# Designing a minibinder against bacteriophage lambda head decoration protein D

The target was bacteriophage lambda head decoration protein D.

Target sequence: MTLETYTPDTRFATSEPAYTTEITIASGEDLAALTPLGQLTATGEFVEWAPGAADGSEVATRMTVAAVDATGGAVVTQAYKSGCFNTDLVVWGAATALQKSLAFAGTPISVQTAG

Starting binder sequence: LEYYKRRIIRIIEKYARGHRLAPAWIRQVQNAESVEDLIAIVEYLLRKAKSPEMKREARRVLRALRSL

Predicted complex (target, then binder):
């Protein structure tokens, strides 16, 4: 049987359940939905994933559910901790193809093309 | 490609000196393999730029890259 997914044009690549958890986004961040997040080792707060950094933000472990405006101070929000997402809708920033393929490695989050 | 890499690195060094991510941004530029990679980096820097001067310089480079 050829399985065509009838998932609407959505952020999800499959029907795999996505679960969320509460996190704190660091002051100064201004993030769109579906932005990969890294956790600062110094504070435990989350910022936009920054491949090549050395402060913990280089490891993508969560992703925003909705846009977050923390420019006026840190914001508590829900972030995805699992799920399989459509890579075309993820806000990768300046990530290379290799960095995208390695993102979320070892986490319950995965990305792929919706198919 | 190398000409635009040097231009972008100069922008980062001039306007984002001291930013915690500036070294990572410079490495990202150095590792770019295509014009499309550089476009993505400059679009990202435009989102992060706080000064009008940095925005202006980034837009100028972006226009040049897109014309390639």
């Amino acid at each position: 049987m050829t399985l065509e997914t009838y998932t609407p044009d959505t952020r999800f690549a499959t029907s795999e359940p996505a679960y969320t958890t509460e996190i704190t986004i660091a002051s100064g961040e201004d993030l769109a939905a579906l932005t990969p997040l890294g956790q600062l080792t110094a504070t435990g707060e989350f910022v936009e994933w920054a491949p090549g950094a050395a402060d913990g933000s280089e490891v993508a472990t969560r992703m925003t559910v909705a846009a977050v405006d923390a420019t006026g101070g840190a914001v508590v929000t829900q972030a995805y901790k699992s799920g399989c997402f459509n890579t075309d809708l993820v806000v990768w920033g300046a990530a290379t193809a290799l960095q995208k393929s390695l993102a979320f490695a070892g986490t319950p989050i995965s990305v792929q093309t919706a198919g | 490609l190398e000409y635009y890499k040097r231009r972008i690195i100069r922008i980062i060094e001039k306007y984002a000196r001291g930013h915690r991510l500036a070294p990572a941004w410079i490495r990202q530029v150095q590792n770019a393999e295509s014009v499309e990679d550089l476009i993505a980096i400059v679009e990202y820097l435009l989102r992060k730029a706080k000064s009008p001067e940095m925005k202006r310089e980034a837009r100028r480079v972006l226009r040049a890259l897109r014309s390639l």

All structures and effects on binding were computed predictions, not measurements.

## Variant 1

Arg20Lys/Gln28Asn/Ala40Leu edited the binder in a loop, helix 2 and helix 3, respectively. The starting design, the initial parent sequence, had no reliable placement on the target, so its residues had no assignable contacts. The modelled interaction became weaker, and the placement stayed uncertain.

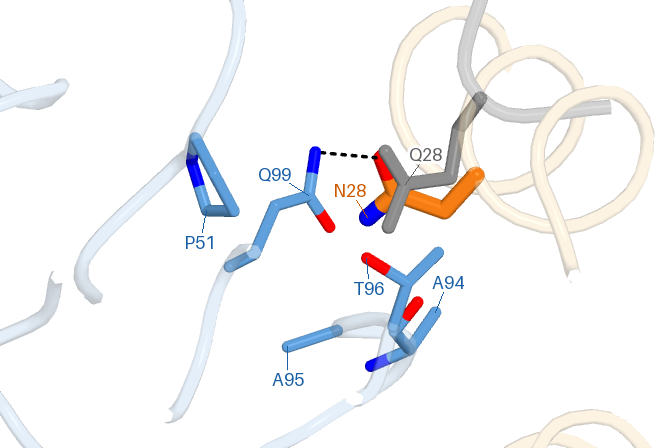
Gln28Asn, with the old side chain in gray, the new in orange, and target Pro51, Ala94, Ala95, Thr96 and Gln99 in blue. Only one of the repeated predictions is pictured each time, with dashes for its possible hydrogen bonds; the text follows the consensus of the predictions, so the two can differ.

## Variant 2

Arg20Pro replaced the flexible, positively charged loop residue with a rigid ring. This weakened the modelled interaction. No dependable contacts emerged to distinguish an effect of charge from one of backbone restriction.

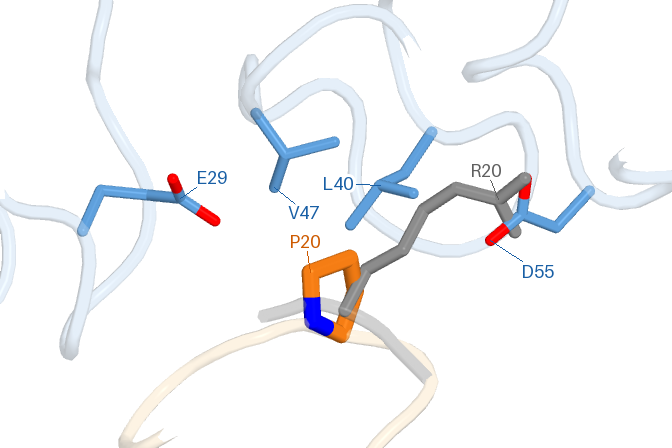
Arg20Pro, with target Glu29, Leu40, Val47 and Asp55.

## Variant 3

Leu21Arg/Lys48Leu added a positive charge to helix 2 and removed one from helix 3. The predicted interaction was weaker, and without a settled binding position neither edit could be singled out.

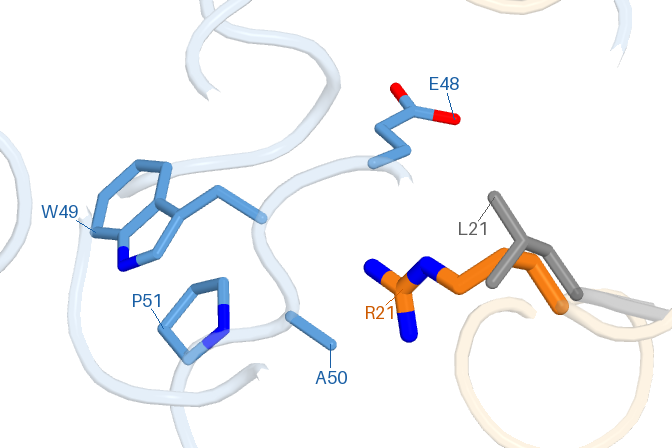
Leu21Arg, with target Glu48, Trp49, Ala50 and Pro51.

## Variant 4

Arg20Leu/Leu21Phe/Arg47Gln removed charges from the loop and helix 3 and put an aromatic ring in helix 2. The modelled interaction weakened. The more hydrophobic surface produced no well-defined complex.

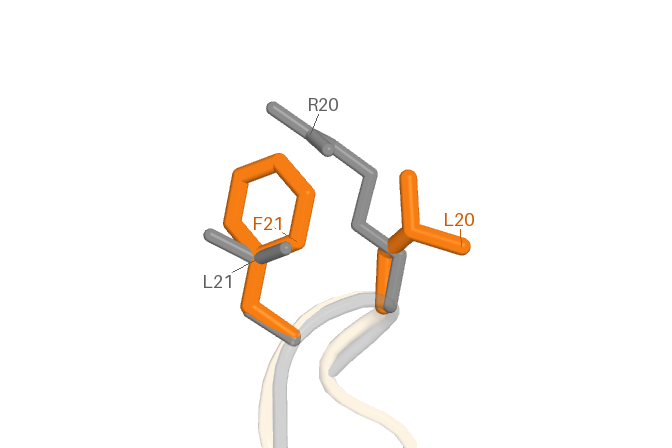
The binder edits Arg20Leu/Leu21Phe.

## Variant 5

Arg20Ile/Ala40Trp/Tyr44Val made the loop more hydrophobic and moved aromatic bulk along helix 3. The result was a weaker modelled interaction, with docking too uncertain to suggest a cause.

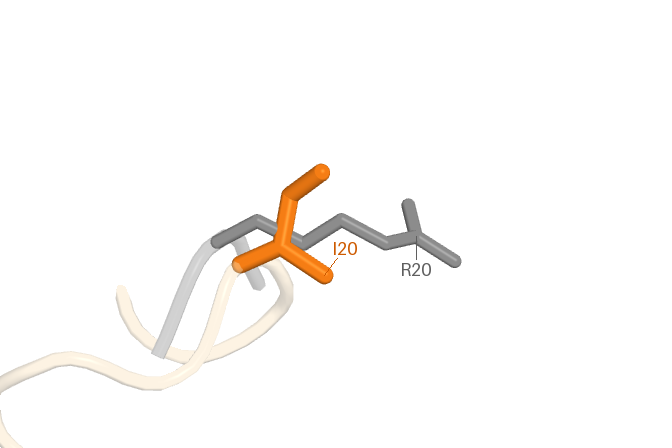
The binder edit Arg20Ile.

## Variant 6

Arg20Ala/Leu21Val/Arg47Gln shortened side chains in the loop, helix 2 and helix 3. Relative to the parent sequence, still the starting design, the predicted interaction weakened. No contacts could be assigned.

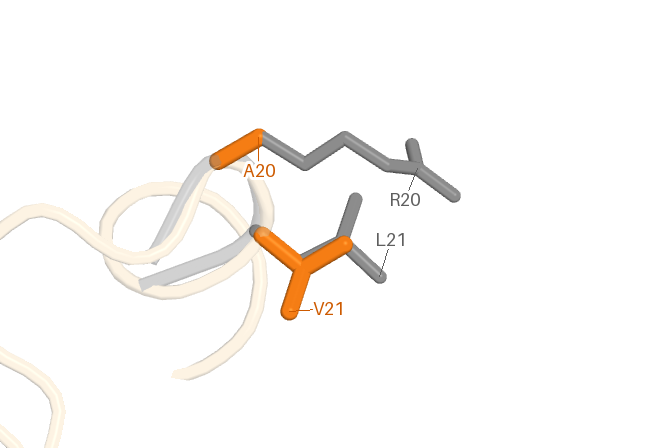
The binder edits Arg20Ala/Leu21Val.

## Variant 7

Pro23Asn/Asp37Gln/Ser67Asn placed neutral amides in helices 2, 3 and 4, at positions without established contacts. The modelled interaction became much stronger, and this variant became the parent sequence.

The binder now adopted a defined position, yet none of the new residues touched the target consistently. Removing proline may have regularized helix 2, and removing aspartate may have eased repulsion from an acidic target, but neither edit was tested alone.

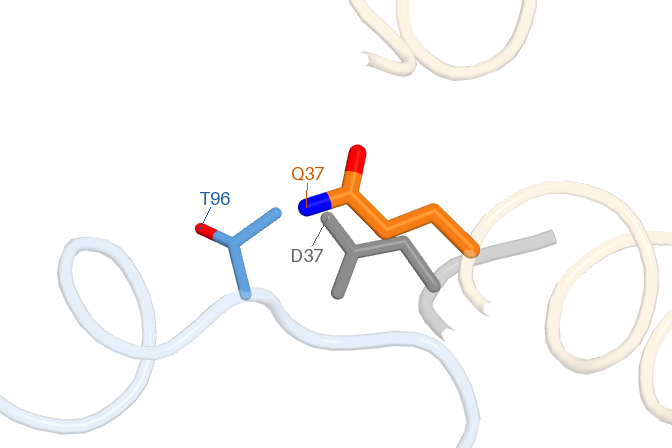
Asp37Gln, with target Thr96.

## Variant 8

Ala24Ser/Ala40Trp altered alanines in helices 2 and 3 that rested against target Gly52 and Ala94, respectively. The modelled interaction was much weaker, and the defined placement disappeared. Such close approaches probably left little room for a hydroxyl or a bulky indole, although either edit could have been responsible.

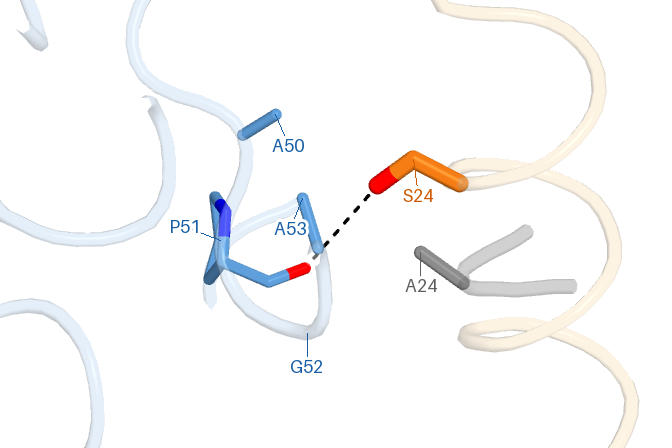
Ala24Ser, with target Ala50, Pro51, Gly52 and Ala53.

## Variant 9

Tyr3Phe/Ala22Met/Glu33Gln changed residues in helix 1, helix 2 and a loop, none in persistent contact with the target. The predicted interaction weakened. The replacements also stayed off the interface, but salt bridges were lost between binder Arg47 and target Glu48 and between binder Lys48 and target Glu29. This suggested an indirect shift in how helix 3 met the target.

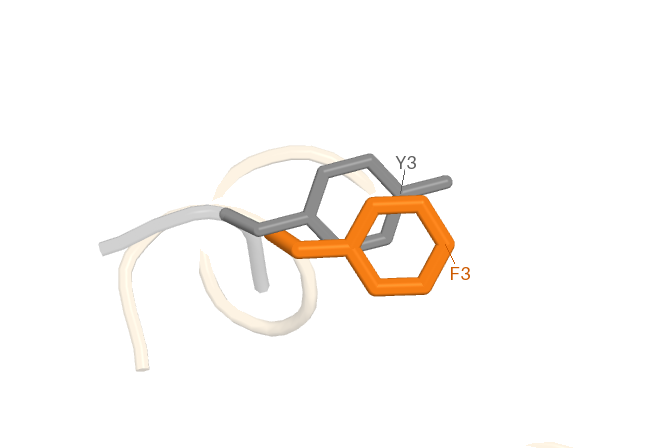
The binder edit Tyr3Phe.

## Variant 10

Gln28Leu/Ala40Ile/Arg47Ile introduced branched hydrophobic side chains. In the parent sequence, Gln28 hydrogen-bonded to target Gln99 and the backbone of target Ala94, Ala40 lay against that same alanine, and Arg47 paired with target Glu48.

The modelled interaction weakened sharply, leaving no reliable complex. Leucine and isoleucine side chains cannot supply those polar bonds, and crowding at position 40 may have added to the loss.

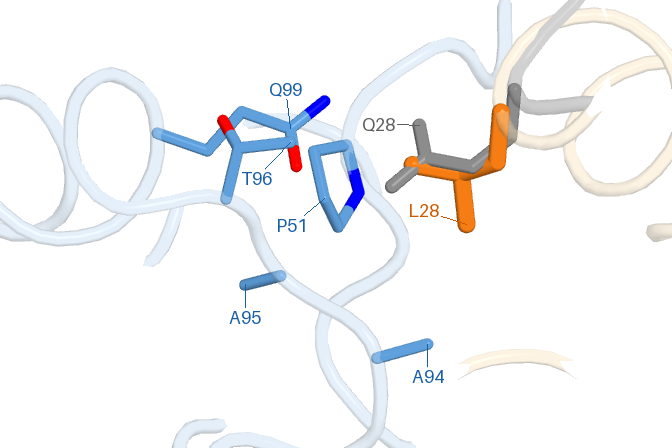
Gln28Leu, with target Pro51, Ala94, Ala95, Thr96 and Gln99.

## Variant 11

Arg20Ile/Ile41Gln made a loop residue nonpolar and a helix 3 residue polar. Arg20 had lain against target Val47, formed a salt bridge with target Asp55 and hydrogen-bonded to target Ser57, while Ile41 had touched target Ala94.

A much weaker interaction was predicted, and the binder's position became uncertain. Loss of the arginine's polar bonds, the isoleucine's nonpolar packing or both could have accounted for this.

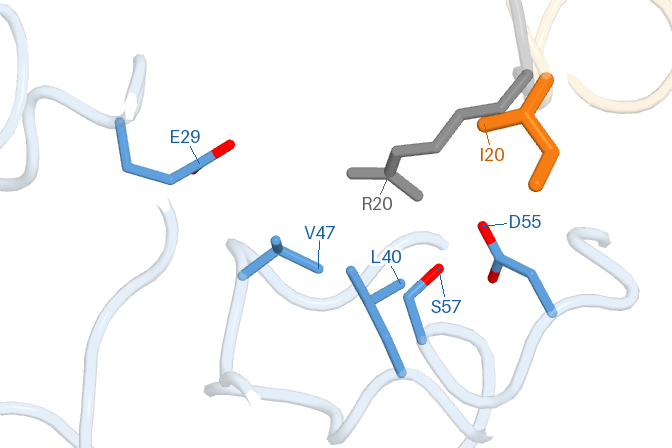
Arg20Ile, with target Glu29, Leu40, Val47, Asp55 and Ser57.

## Variant 12

Gln30Arg/Glu33Gln raised the binder's net charge at helix 2 and loop positions that lacked stable target contacts. The modelled interaction was essentially unchanged, and the parent sequence was kept. Neither new residue engaged the target, suggesting that extra positive charge offered little without a partner.

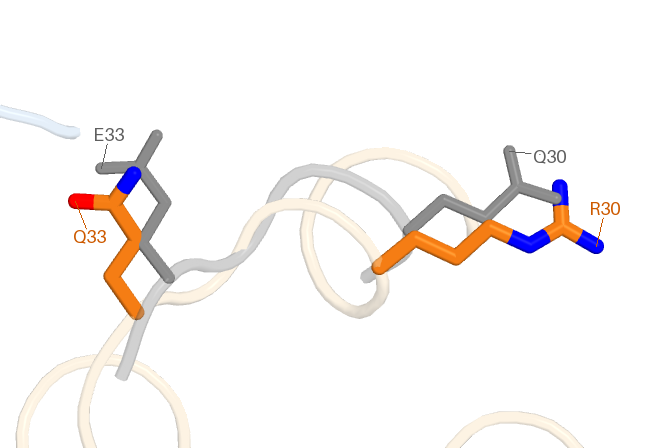
The binder edits Gln30Arg/Glu33Gln.

## Variant 13

Arg20Ser/Ala24Ser/Arg47Tyr replaced the arginines paired with target Asp55 and Glu48, along with the alanine beside target Gly52. The modelled interaction became far weaker, with no trustworthy docking. The neutral hydroxyl groups probably could not stand in for the salt bridges, though the individual effects were not separated.

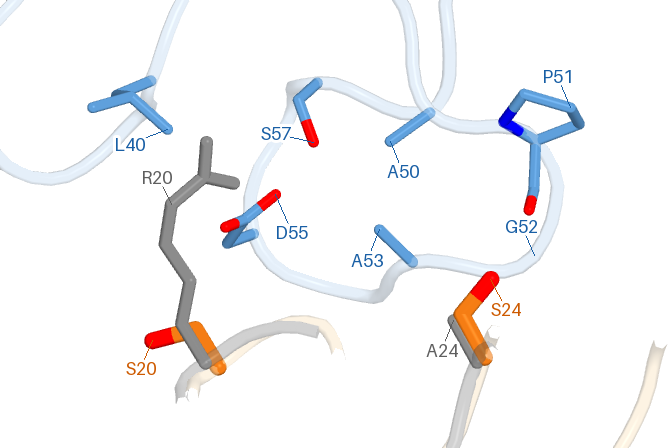
Arg20Ser/Ala24Ser, with target Leu40, Ala50, Pro51, Gly52, Ala53, Asp55 and Ser57.

## Variant 14

Arg20Lys exchanged one positive side chain for another at the position contacting target Val47, Asp55 and Ser57. This edit alone greatly weakened the modelled interaction and left the complex ill-defined.

Charge therefore appeared insufficient. Arginine's flat guanidinium group can plausibly engage an aspartate and a serine together, in a geometry that the shorter lysine would struggle to match.

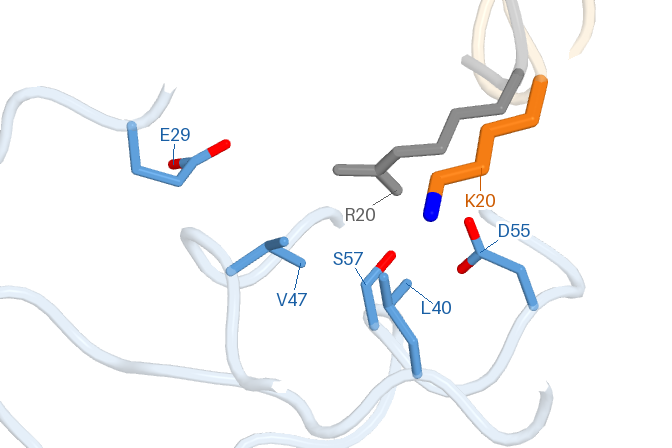
Arg20Lys, with target Glu29, Leu40, Val47, Asp55 and Ser57.

## Variant 15

Leu21Phe/Gln28Glu/Ala40Ser changed the leucine touching target Ala50, the glutamine bonded to target Ala94 and Gln99, and the alanine against target Ala94. The predicted interaction was much weaker, and no dependable contacts remained. A charged glutamate side chain cannot donate hydrogen bonds as glutamine does, but phenylalanine's bulk or serine's polarity could also have been the cause.

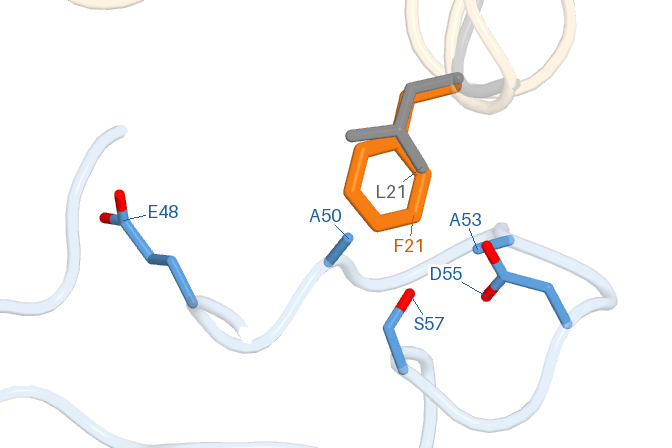
Leu21Phe, with target Glu48, Ala50, Ala53, Asp55 and Ser57.

## Variant 16

Tyr3Phe/Ala58Leu increased hydrophobicity in helices 1 and 4, where neither original residue had lasting target contact. The modelled interaction grew stronger, and both edits entered the parent sequence. The new residues likewise lacked such contact. Better packing within the binder was a possible reason, with neither edit individually credited.

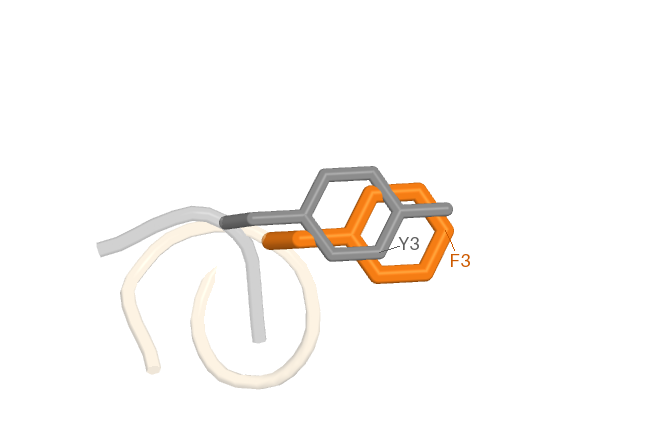
The binder edit Tyr3Phe.

## Variant 17

Tyr44Trp enlarged the helix 3 aromatic residue that leaned on target Ala94. The modelled interaction weakened greatly.

Trp44 still touched target Ala94, reached target Gly93 and hydrogen-bonded to target Glu48, while binder Arg20 gained a salt bridge with target Glu29. These added contacts did not explain the result, although the larger ring may have strained the overall fit.

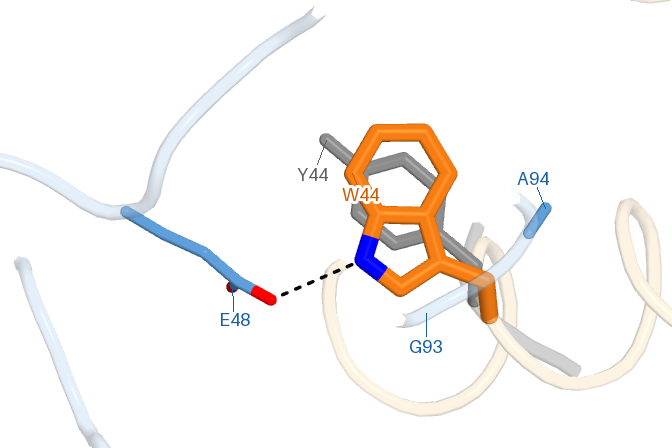
Tyr44Trp, with target Glu48, Gly93 and Ala94.

## Variant 18

Ala22Met lengthened a helix 2 side chain that had no regular contact with the target. A stronger modelled interaction resulted, and the edit was retained.

Met22 also stayed off the interface, but may have steadied the neighbouring binder residues Arg20 and Leu21. The same edit had accompanied weakening in variant 9, which carried Glu33Gln and lacked Ala58Leu, so its benefit may have depended on context.

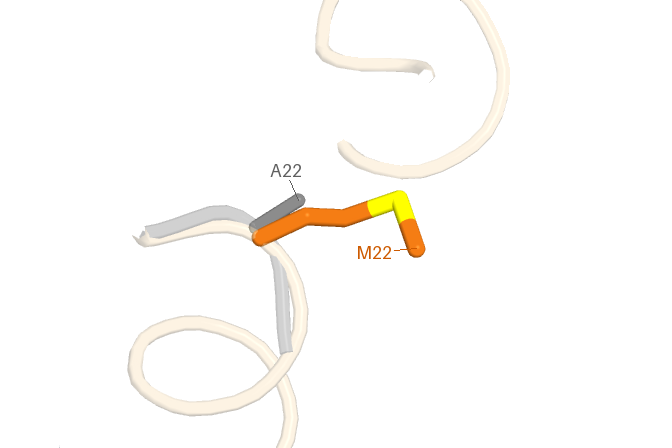
The binder edit Ala22Met.

## Final design and target preferences

The best design was variant 18, carrying Tyr3Phe/Ala22Met/Pro23Asn/Asp37Gln/Ala58Leu/Ser67Asn. Its interface was confidently predicted, and its modelled interaction was much stronger than that of the starting design.

Final sequence: LEFYKRRIIRIIEKYARGHRLMNAWIRQVQNAESVEQLIAIVEYLLRKAKSPEMKRELRRVLRALRNL

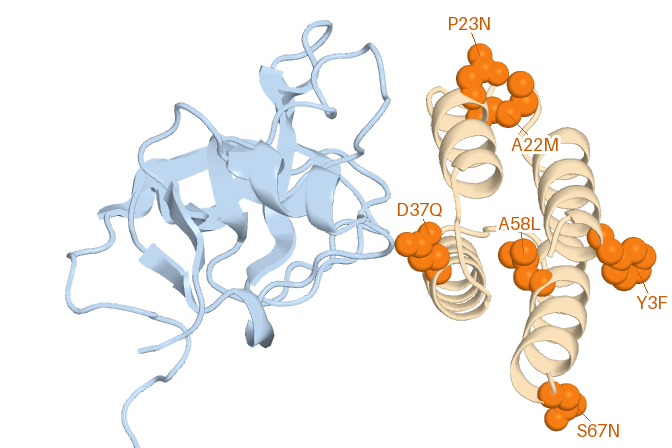
The final complex, with the target in pale blue, the binder in pale orange and side chains differing from the start as orange spheres.

The predictions favored arginine at binder position 20, spanning target Val47, Asp55 and Ser57. In helix 2, they favored aliphatic Leu21 against target Ala50, small Ala24 against target Gly52, and the neutral amide of Gln28 bonded to target Gln99 and the target Ala94 backbone. In helix 3, small Ala40, nonpolar Ile41 and aromatic Tyr44 gathered around target Ala94, while positive Arg47 and Lys48 paired with target Glu48, and Lys48 also with target Glu29. Binder Arg27 and Lys50, never edited, hydrogen-bonded to the target backbone at Gly52 and Gly28, respectively.

The clearest edits to avoid were Arg20Lys and Tyr44Trp, each tested alone. Combined edits also argued, less directly, against enlarging the interface alanines or removing polar partners. Every retained edit lay outside the steady contacts, so the predictions favored preserving this binding face while adjusting the helices that supported it.